Engineer: The target is a bacterial L-asparaginase: MRAIFIITIVMYGVLAGLKSRFSTCYTLCSCIRDSFSNWNLSHMSISLLITGGTIDKHYNPLNGELIFADSNIPALLEQGRCQVDFNIETVMAKDSLEMDDADRASILAACQASETSSIIITHGTDTMVETATVLSQSLQGKTVVLVGAMIPFAFKQSDALFNVGCAIGAVQCLNEGVYIAMNGQIFPWDKVVKNKAKGHFQSI

The starting nanobody, numbered sequentially along its chain, is: QLQLVESGGGLVQAGGSLRLSCTASGSFDAMGWFRQGPGKEREFVAVIYGFGSEIYYVDSVKGRFTISRDNAKNTLYLQMNSLKSEDTAVYYCAAADPDSNRYSYWGKGTRVTVSS

Predicted complex (target, then binder):
Amino acid sequence: MRAIFIITIVMYGVLAGLKSRFSTCYTLCSCIRDSFSNWNLSHMSISLLITGGTIDKHYNPLNGELIFADSNIPALLEQGRCQVDFNIETVMAKDSLEMDDADRASILAACQASETSSIIITHGTDTMVETATVLSQSLQGKTVVLVGAMIPFAFKQSDALFNVGCAIGAVQCLNEGVYIAMNGQIFPWDKVVKNKAKGHFQSI
Amino acid sequence: QLQLVESGGGLVQAGGSLRLSCTASGSFDAMGWFRQGPGKEREFVAVIYGFGSEIYYVDSVKGRFTISRDNAKNTLYLQMNSLKSEDTAVYYCAAADPDSNRYSYWGKGTRVTVSS
């Protein structure tokens, strides 16, 4: 058992004293990278792909609606004082309900073309699971975290900064695969649904 | 089956006040008042986002109209003070689809007539 797993088990596994520590450790660590020896703590490059969603919307004083303009993501990263080196690309600016198969194919192509193995995608929440499914079926060698917001970053009570902060942490720690970071939780792409009535994501 | 029902319209003299109400059949994060004057396109009047945390007005009503809501009753209000003849319109309550934030749900409207 690696030193990282042993430390984690000792701190959290004490509560499960009747079960095998190896079974608990193996389950808890199945999605986590298992070697710090390869970690470059000085710098890590992440691709950030912008696709739209409520996170990027602005109030339009001409008609009272929310519209797309310049992405909120650069301002969000600056407010968070983020020191991660990002390769930022705008793929599209759409509500996820307006996305079609060609749009999701464009997101997949952008992921495949990425020079980094760690990718964050800002995306509308409604069909985020559909995009995650498309990516999981074709993408190899990448750790991808999709993230969005229920409230635009431009608004005082937005959830955007919190969700993106979680996604940045998750993409650095997770094994290759496709994940959703919402509401303080990290979900594998096939273990999650959006609960529209409650306005949050939940496990299935 | 989501419905919005406006009430409180009527005839009022210039300089007077009127309060509109809109009852929604469900809970909406984003709601607003819109109006359509005679021979004009529909325009926004006031909107609430974030269950009341963000409030915006069109410039022509700023300082005269107050939007508010009662989240427990799913009811939106518009207090209209210092009314002018140009405020004559059919007033519509609207709610945004929480997923797209586009105003997709509309009431049938309530008529406000401001006499000089």

Analyst: All structures and binding changes here come from a computational model judging predicted interfaces, not from measurement.

Engineer: What do E54->D and S100->R do to the nanobody?

Analyst: They are predicted to weaken binding. Originally, binder E54 rests on target F155 and hydrogen-bonds to the K156 backbone, while binder S100 bonds through its backbone to target K57. The variant has no reliable pose, so the cause is unclear.

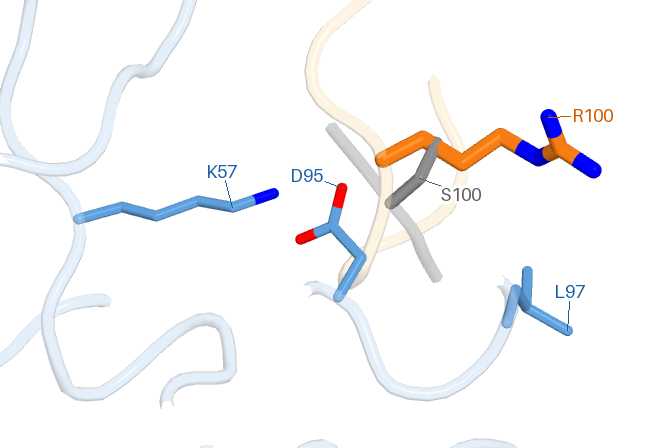
S100->R near target K57, D95 and L97, with the old side chain gray, the new one orange and target residues blue. Only one of the repeated predictions is pictured each time, with dashes for its possible hydrogen bonds; only those that persist from model to model count as bonds in the text.

Engineer: What about Y49->M with D99->R?

Analyst: That variant is inferior to the start by the score. Binder Y49 originally bonds to the target's G64 backbone and lies against L66 and F155, while binder D99 sits near the like-charged target D126. Arginine looks complementary, but the model cannot place this variant with confidence.

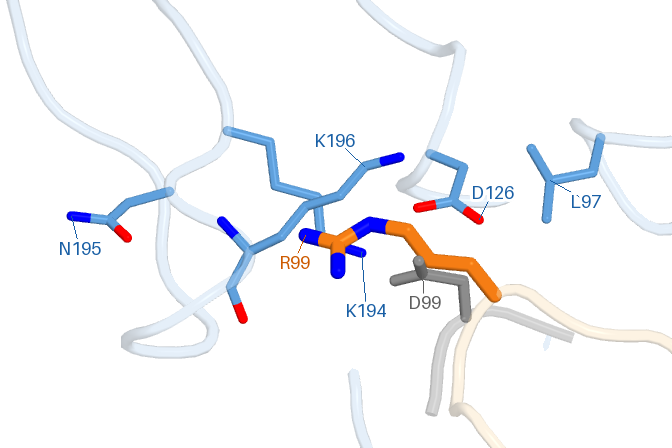
D99->R overlaid on the earlier pose, near target L97, D126 and K194.

Engineer: And V47->L with Y49->F?

Analyst: Binding is less likely, by the model, so the start remains the current lead. Binder V47 and Y49 both meet target G64, and phenylalanine lacks tyrosine's hydrogen-bonding hydroxyl. The new pose is uncertain, and neither mutation can be singled out.

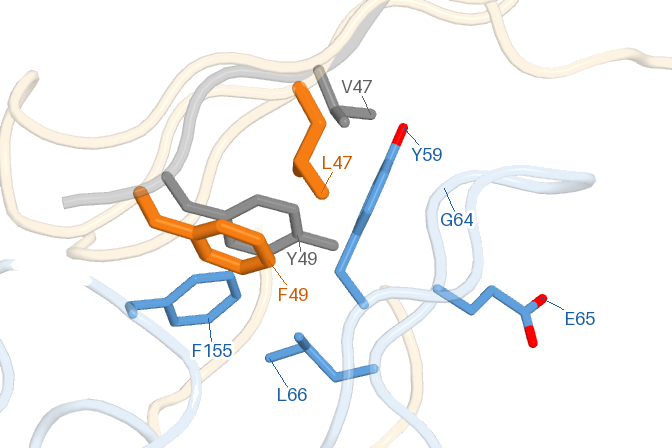
Y49->F and V47->L beside target Y59, G64, L66 and F155.

Engineer: How do G52->A and P98->Y fare?

Analyst: They are predicted to boost binding, and both are kept. Neither old residue has a steady contact. Now binder A52 touches target I151, while Y98 lies against target T54, L66, M150, I151, P152 and F155 and bonds through its backbone to K57. Covering that largely hydrophobic patch with a ring plausibly helps, though alanine may contribute.

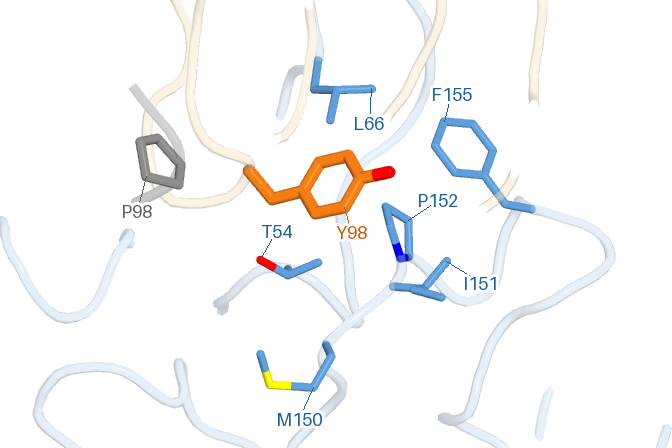
P98->Y, with the old binder overlaid on the new pose, among target T54, L66, M150, I151, P152 and F155.

Engineer: What happens with F51->G and D99->E?

Analyst: The pair is predicted to be advantageous and becomes the current lead. Binder position 51 only grazes target Q157 either way. E99 gains hydrogen bonds to target T54's side chain and backbone, and binder N101 gains one to target E98. Glutamate's extra reach may outweigh lying near the target's acidic D95 and D126, but its effect is not isolated.

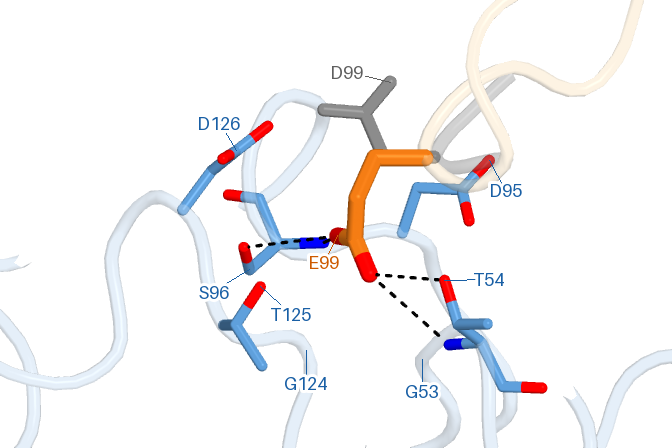
D99->E near target T54, D95 and D126.

Engineer: Suppose the mutations are E54->R and Y56->L.

Analyst: They are predicted to be severely damaging. In the current lead, binder E54 meets target F155 and K156, and binder Y56 leans on target Y59. Reversing a charge near lysine or removing an aromatic ring could each hurt, but there is no dependable pose to check.

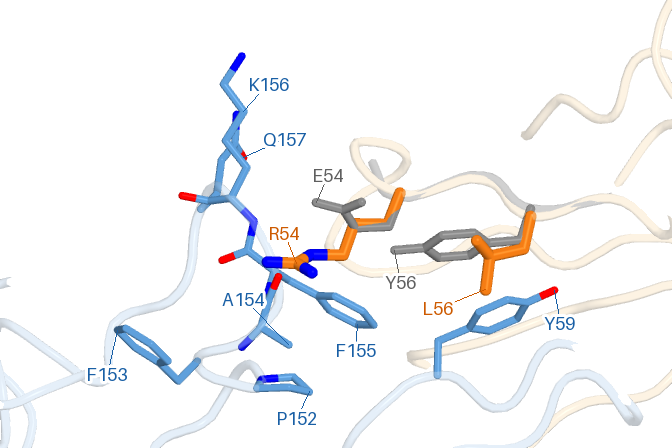
E54->R and Y56->L overlaid on the earlier pose, near target Y59, F155 and K156.

Engineer: What about Y49->F paired with N101->S?

Analyst: This variant is superior by the score, and both mutations carry forward. Binder F49 loses the bond to target G64 but stays against Y59, L66 and F155. Binder S101 gives up asparagine's bond to target E98 and only skims the surface. Those losses don't explain the gain, though the tyrosine hydroxyl appears dispensable here.

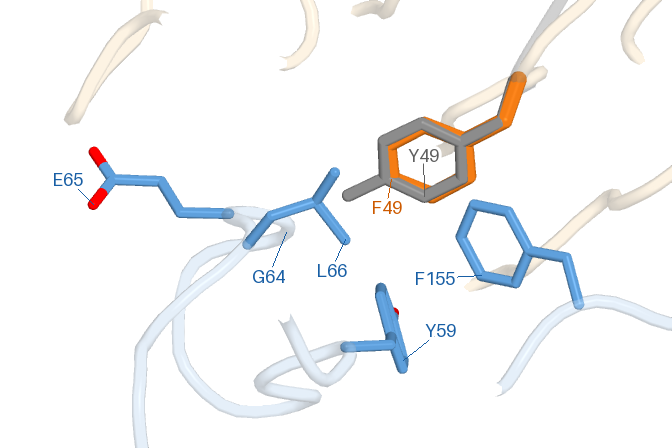
Y49->F beside target Y59, G64, L66 and F155.

Engineer: How about E99->R and S101->V?

Analyst: They are predicted to diminish binding sharply. Binder R99 forms a salt bridge with target D126 but loses glutamate's hydrogen bonds to target T54 and S96. Binder V101, like serine, hardly makes contact. The hydrogen bonds may matter more than charge matching, although valine could share the blame.

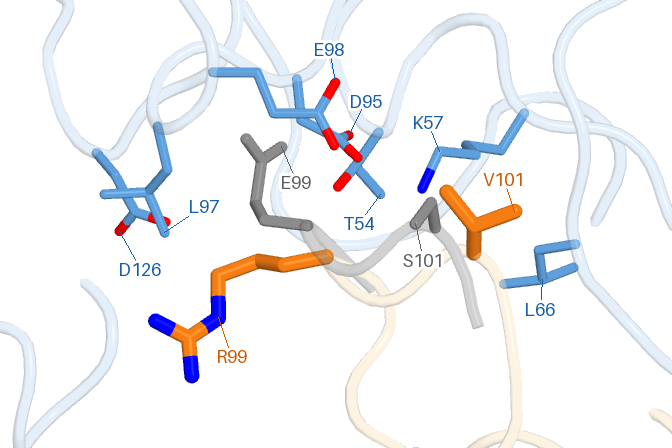
E99->R and S101->V near target T54, K57, D95 and D126.

Engineer: What does E54->D do alone?

Analyst: It is predicted to weaken binding. Binder D54 keeps the contact with target F155 and the bond to the K156 backbone, and binder Y56 now touches F155 too. The contacts don't account for the loss; perhaps the shorter side chain reaches its partners less comfortably.

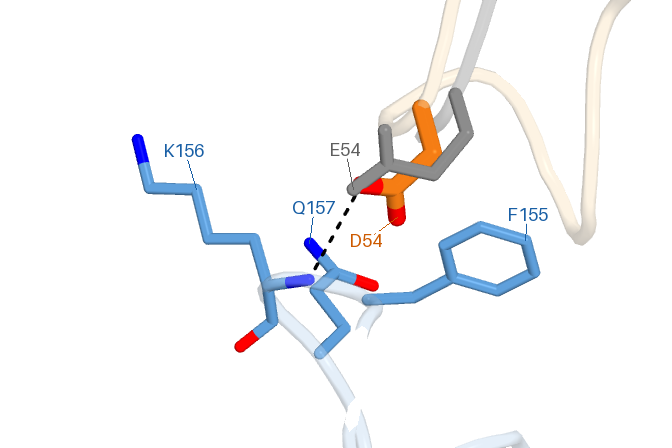
E54->D beside target F155, K156 and Q157.

Engineer: And E54->A with S100->I?

Analyst: That variant is far less likely to bind, by the model. Binder A54 still touches target F155 but loses the bond to K156, and binder I100 loses the backbone bond to target K57. Either loss could be responsible.

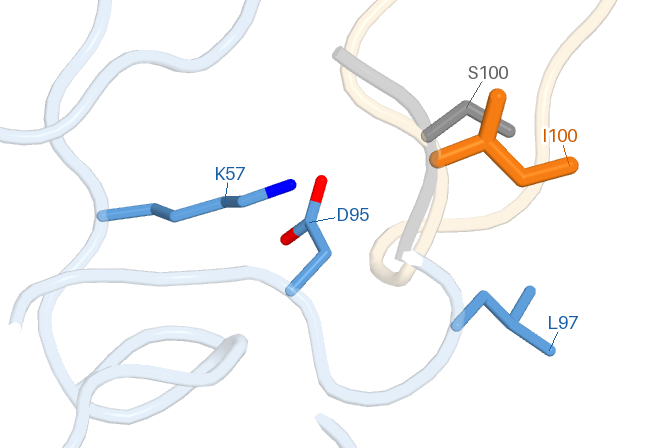
S100->I near target K57, D95 and L97.

Engineer: What comes of S53->H and R102->Y?

Analyst: They are predicted to be tolerated, with essentially no change, so the current lead stays. Binder H53 rests on target Q157 as serine does. Binder R102, salt-bridged to target D95 and E98 at the start, only brushes E65 in the current lead, and tyrosine's closer contact there brings no evident benefit.

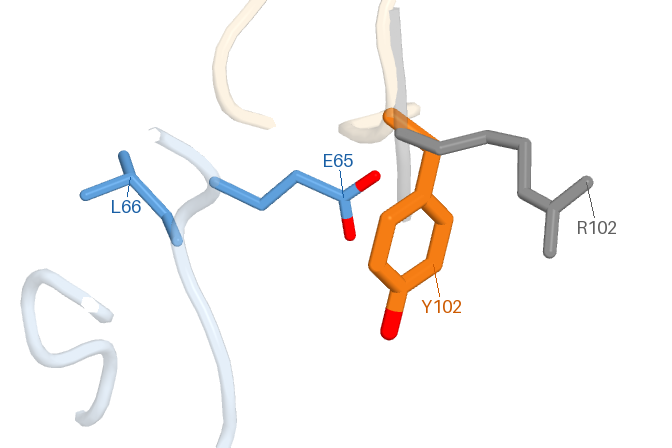
R102->Y beside target E65 and L66.

Engineer: What about S53->N, S100->Y and S101->R together?

Analyst: The combination is inferior by the score. Binder Y100 gains contact with target T54 and L66, and R101 with target D95. However, binder N53 leaves target Q157, and binder Y98 loses target I151, P152 and F155. The added bulk may displace Y98 from its hydrophobic patch.

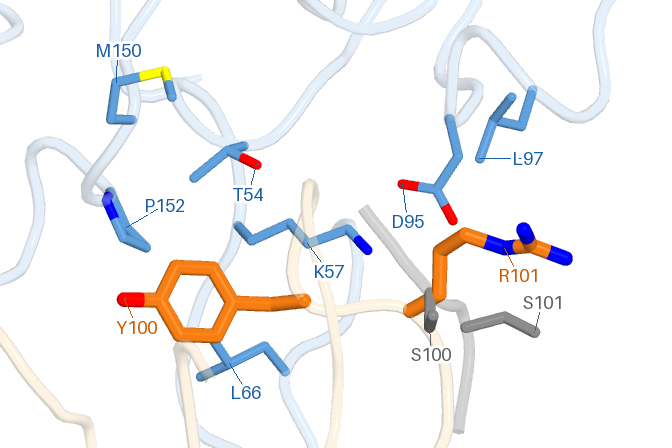
S101->R and S100->Y near target T54, K57, L66 and D95.

Engineer: How do F49->V and S100->R compare?

Analyst: They are predicted to weaken binding greatly. Binder V49 keeps target F155 but loses Y59 and L66, although binder V47 picks up Y59. Binder R100 retains the backbone bond to target K57. Valine may be too small to replace the ring, but arginine also appears in an earlier unfavorable pair.

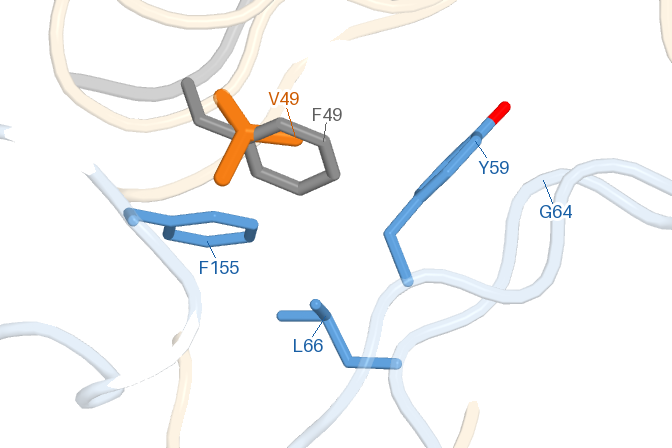
F49->V beside target Y59, L66 and F155.

Engineer: What does R102->G do?

Analyst: It is predicted to strengthen binding and joins the current lead. Binder position 102 only brushes target E65 before and after, so contacts offer no explanation. Shedding a long, little-used side chain may let the loop settle more easily.

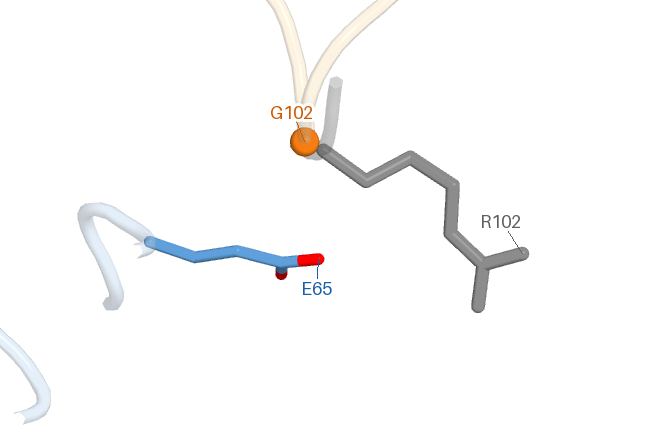
R102->G near target E65.

Engineer: And F28->S, S53->D and S104->K?

Analyst: This variant is more likely to bind, by the model, and all three are kept. Binder positions 28 and 104 have no steady target contact either way. Binder D53 eases away from target Q157, while binder A52 gains contact with target F155. The benefit may be indirect and cannot be assigned to one mutation.

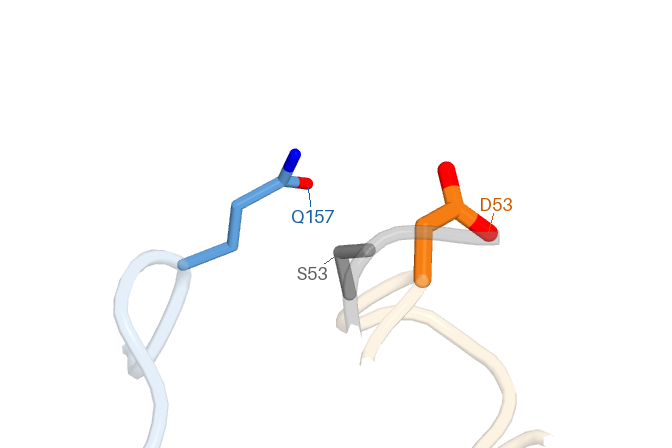
S53->D beside target Q157.

Engineer: What happens with Y98->V and S100->E?

Analyst: They are predicted to be highly damaging. Binder V98 still touches target T54 and L66 but loses I151, P152, F155 and its backbone bond to T54. Binder E100 keeps the backbone bond to target K57, and nearby hydrogen bonds rearrange. Lost hydrophobic coverage is a plausible cause, as is another acid near target D95.

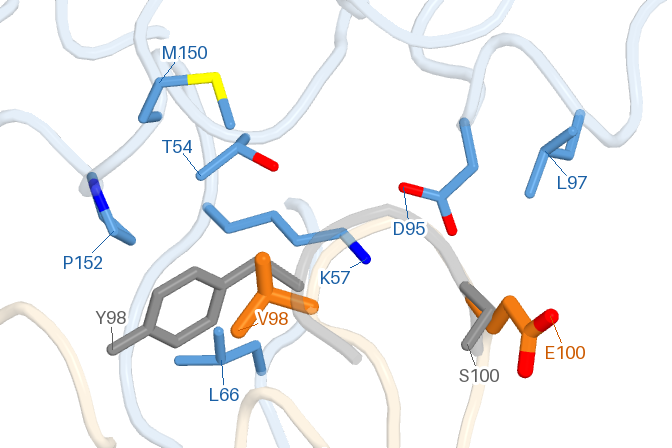
Y98->V and S100->E near target T54, K57, L66, D95 and P152.

Engineer: Which design is best overall?

Analyst: The current lead, which is far superior to the start by the score and has a confidently predicted interface. It carries F28->S, Y49->F, F51->G, G52->A, S53->D, P98->Y, D99->E, N101->S, R102->G and S104->K.

Its sequence is: QLQLVESGGGLVQAGGSLRLSCTASGSSDAMGWFRQGPGKEREFVAVIFGGADEIYYVDSVKGRFTISRDNAKNTLYLQMNSLKSEDTAVYYCAAADYESSGYKYWGKGTRVTVSS

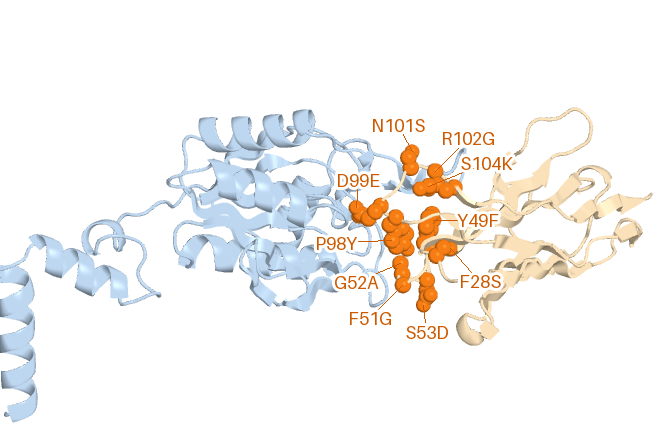
The final complex, with the target pale blue, the binder pale orange and side chains that differ from the start as orange spheres.

Engineer: So what does this target want from a binder?

Analyst: The predictions favor aromatic rings around target L66 and F155: binder F49, which also reaches target Y59, and binder Y98, which extends to target I151 and P152. Binder Y56 adds contact with target Y59 and F155, while binder F44 and Y103, never varied, cover the target's N63 to E65 stretch.

They also favor glutamate at binder position 54, bonding to the target's K156 backbone, and at 99, bonding to target T54 and the T125 backbone despite neighboring acids. Small residues appear to suit binder positions 100 to 102, with S100's backbone holding target K57.

They argue against shrinking the rings at binder positions 49, 56 and 98, shortening or replacing E54, putting arginine at 99, or adding bulk at 100. Only E54->D and R102->G appear alone, so the other preferences are inferred from combined mutations.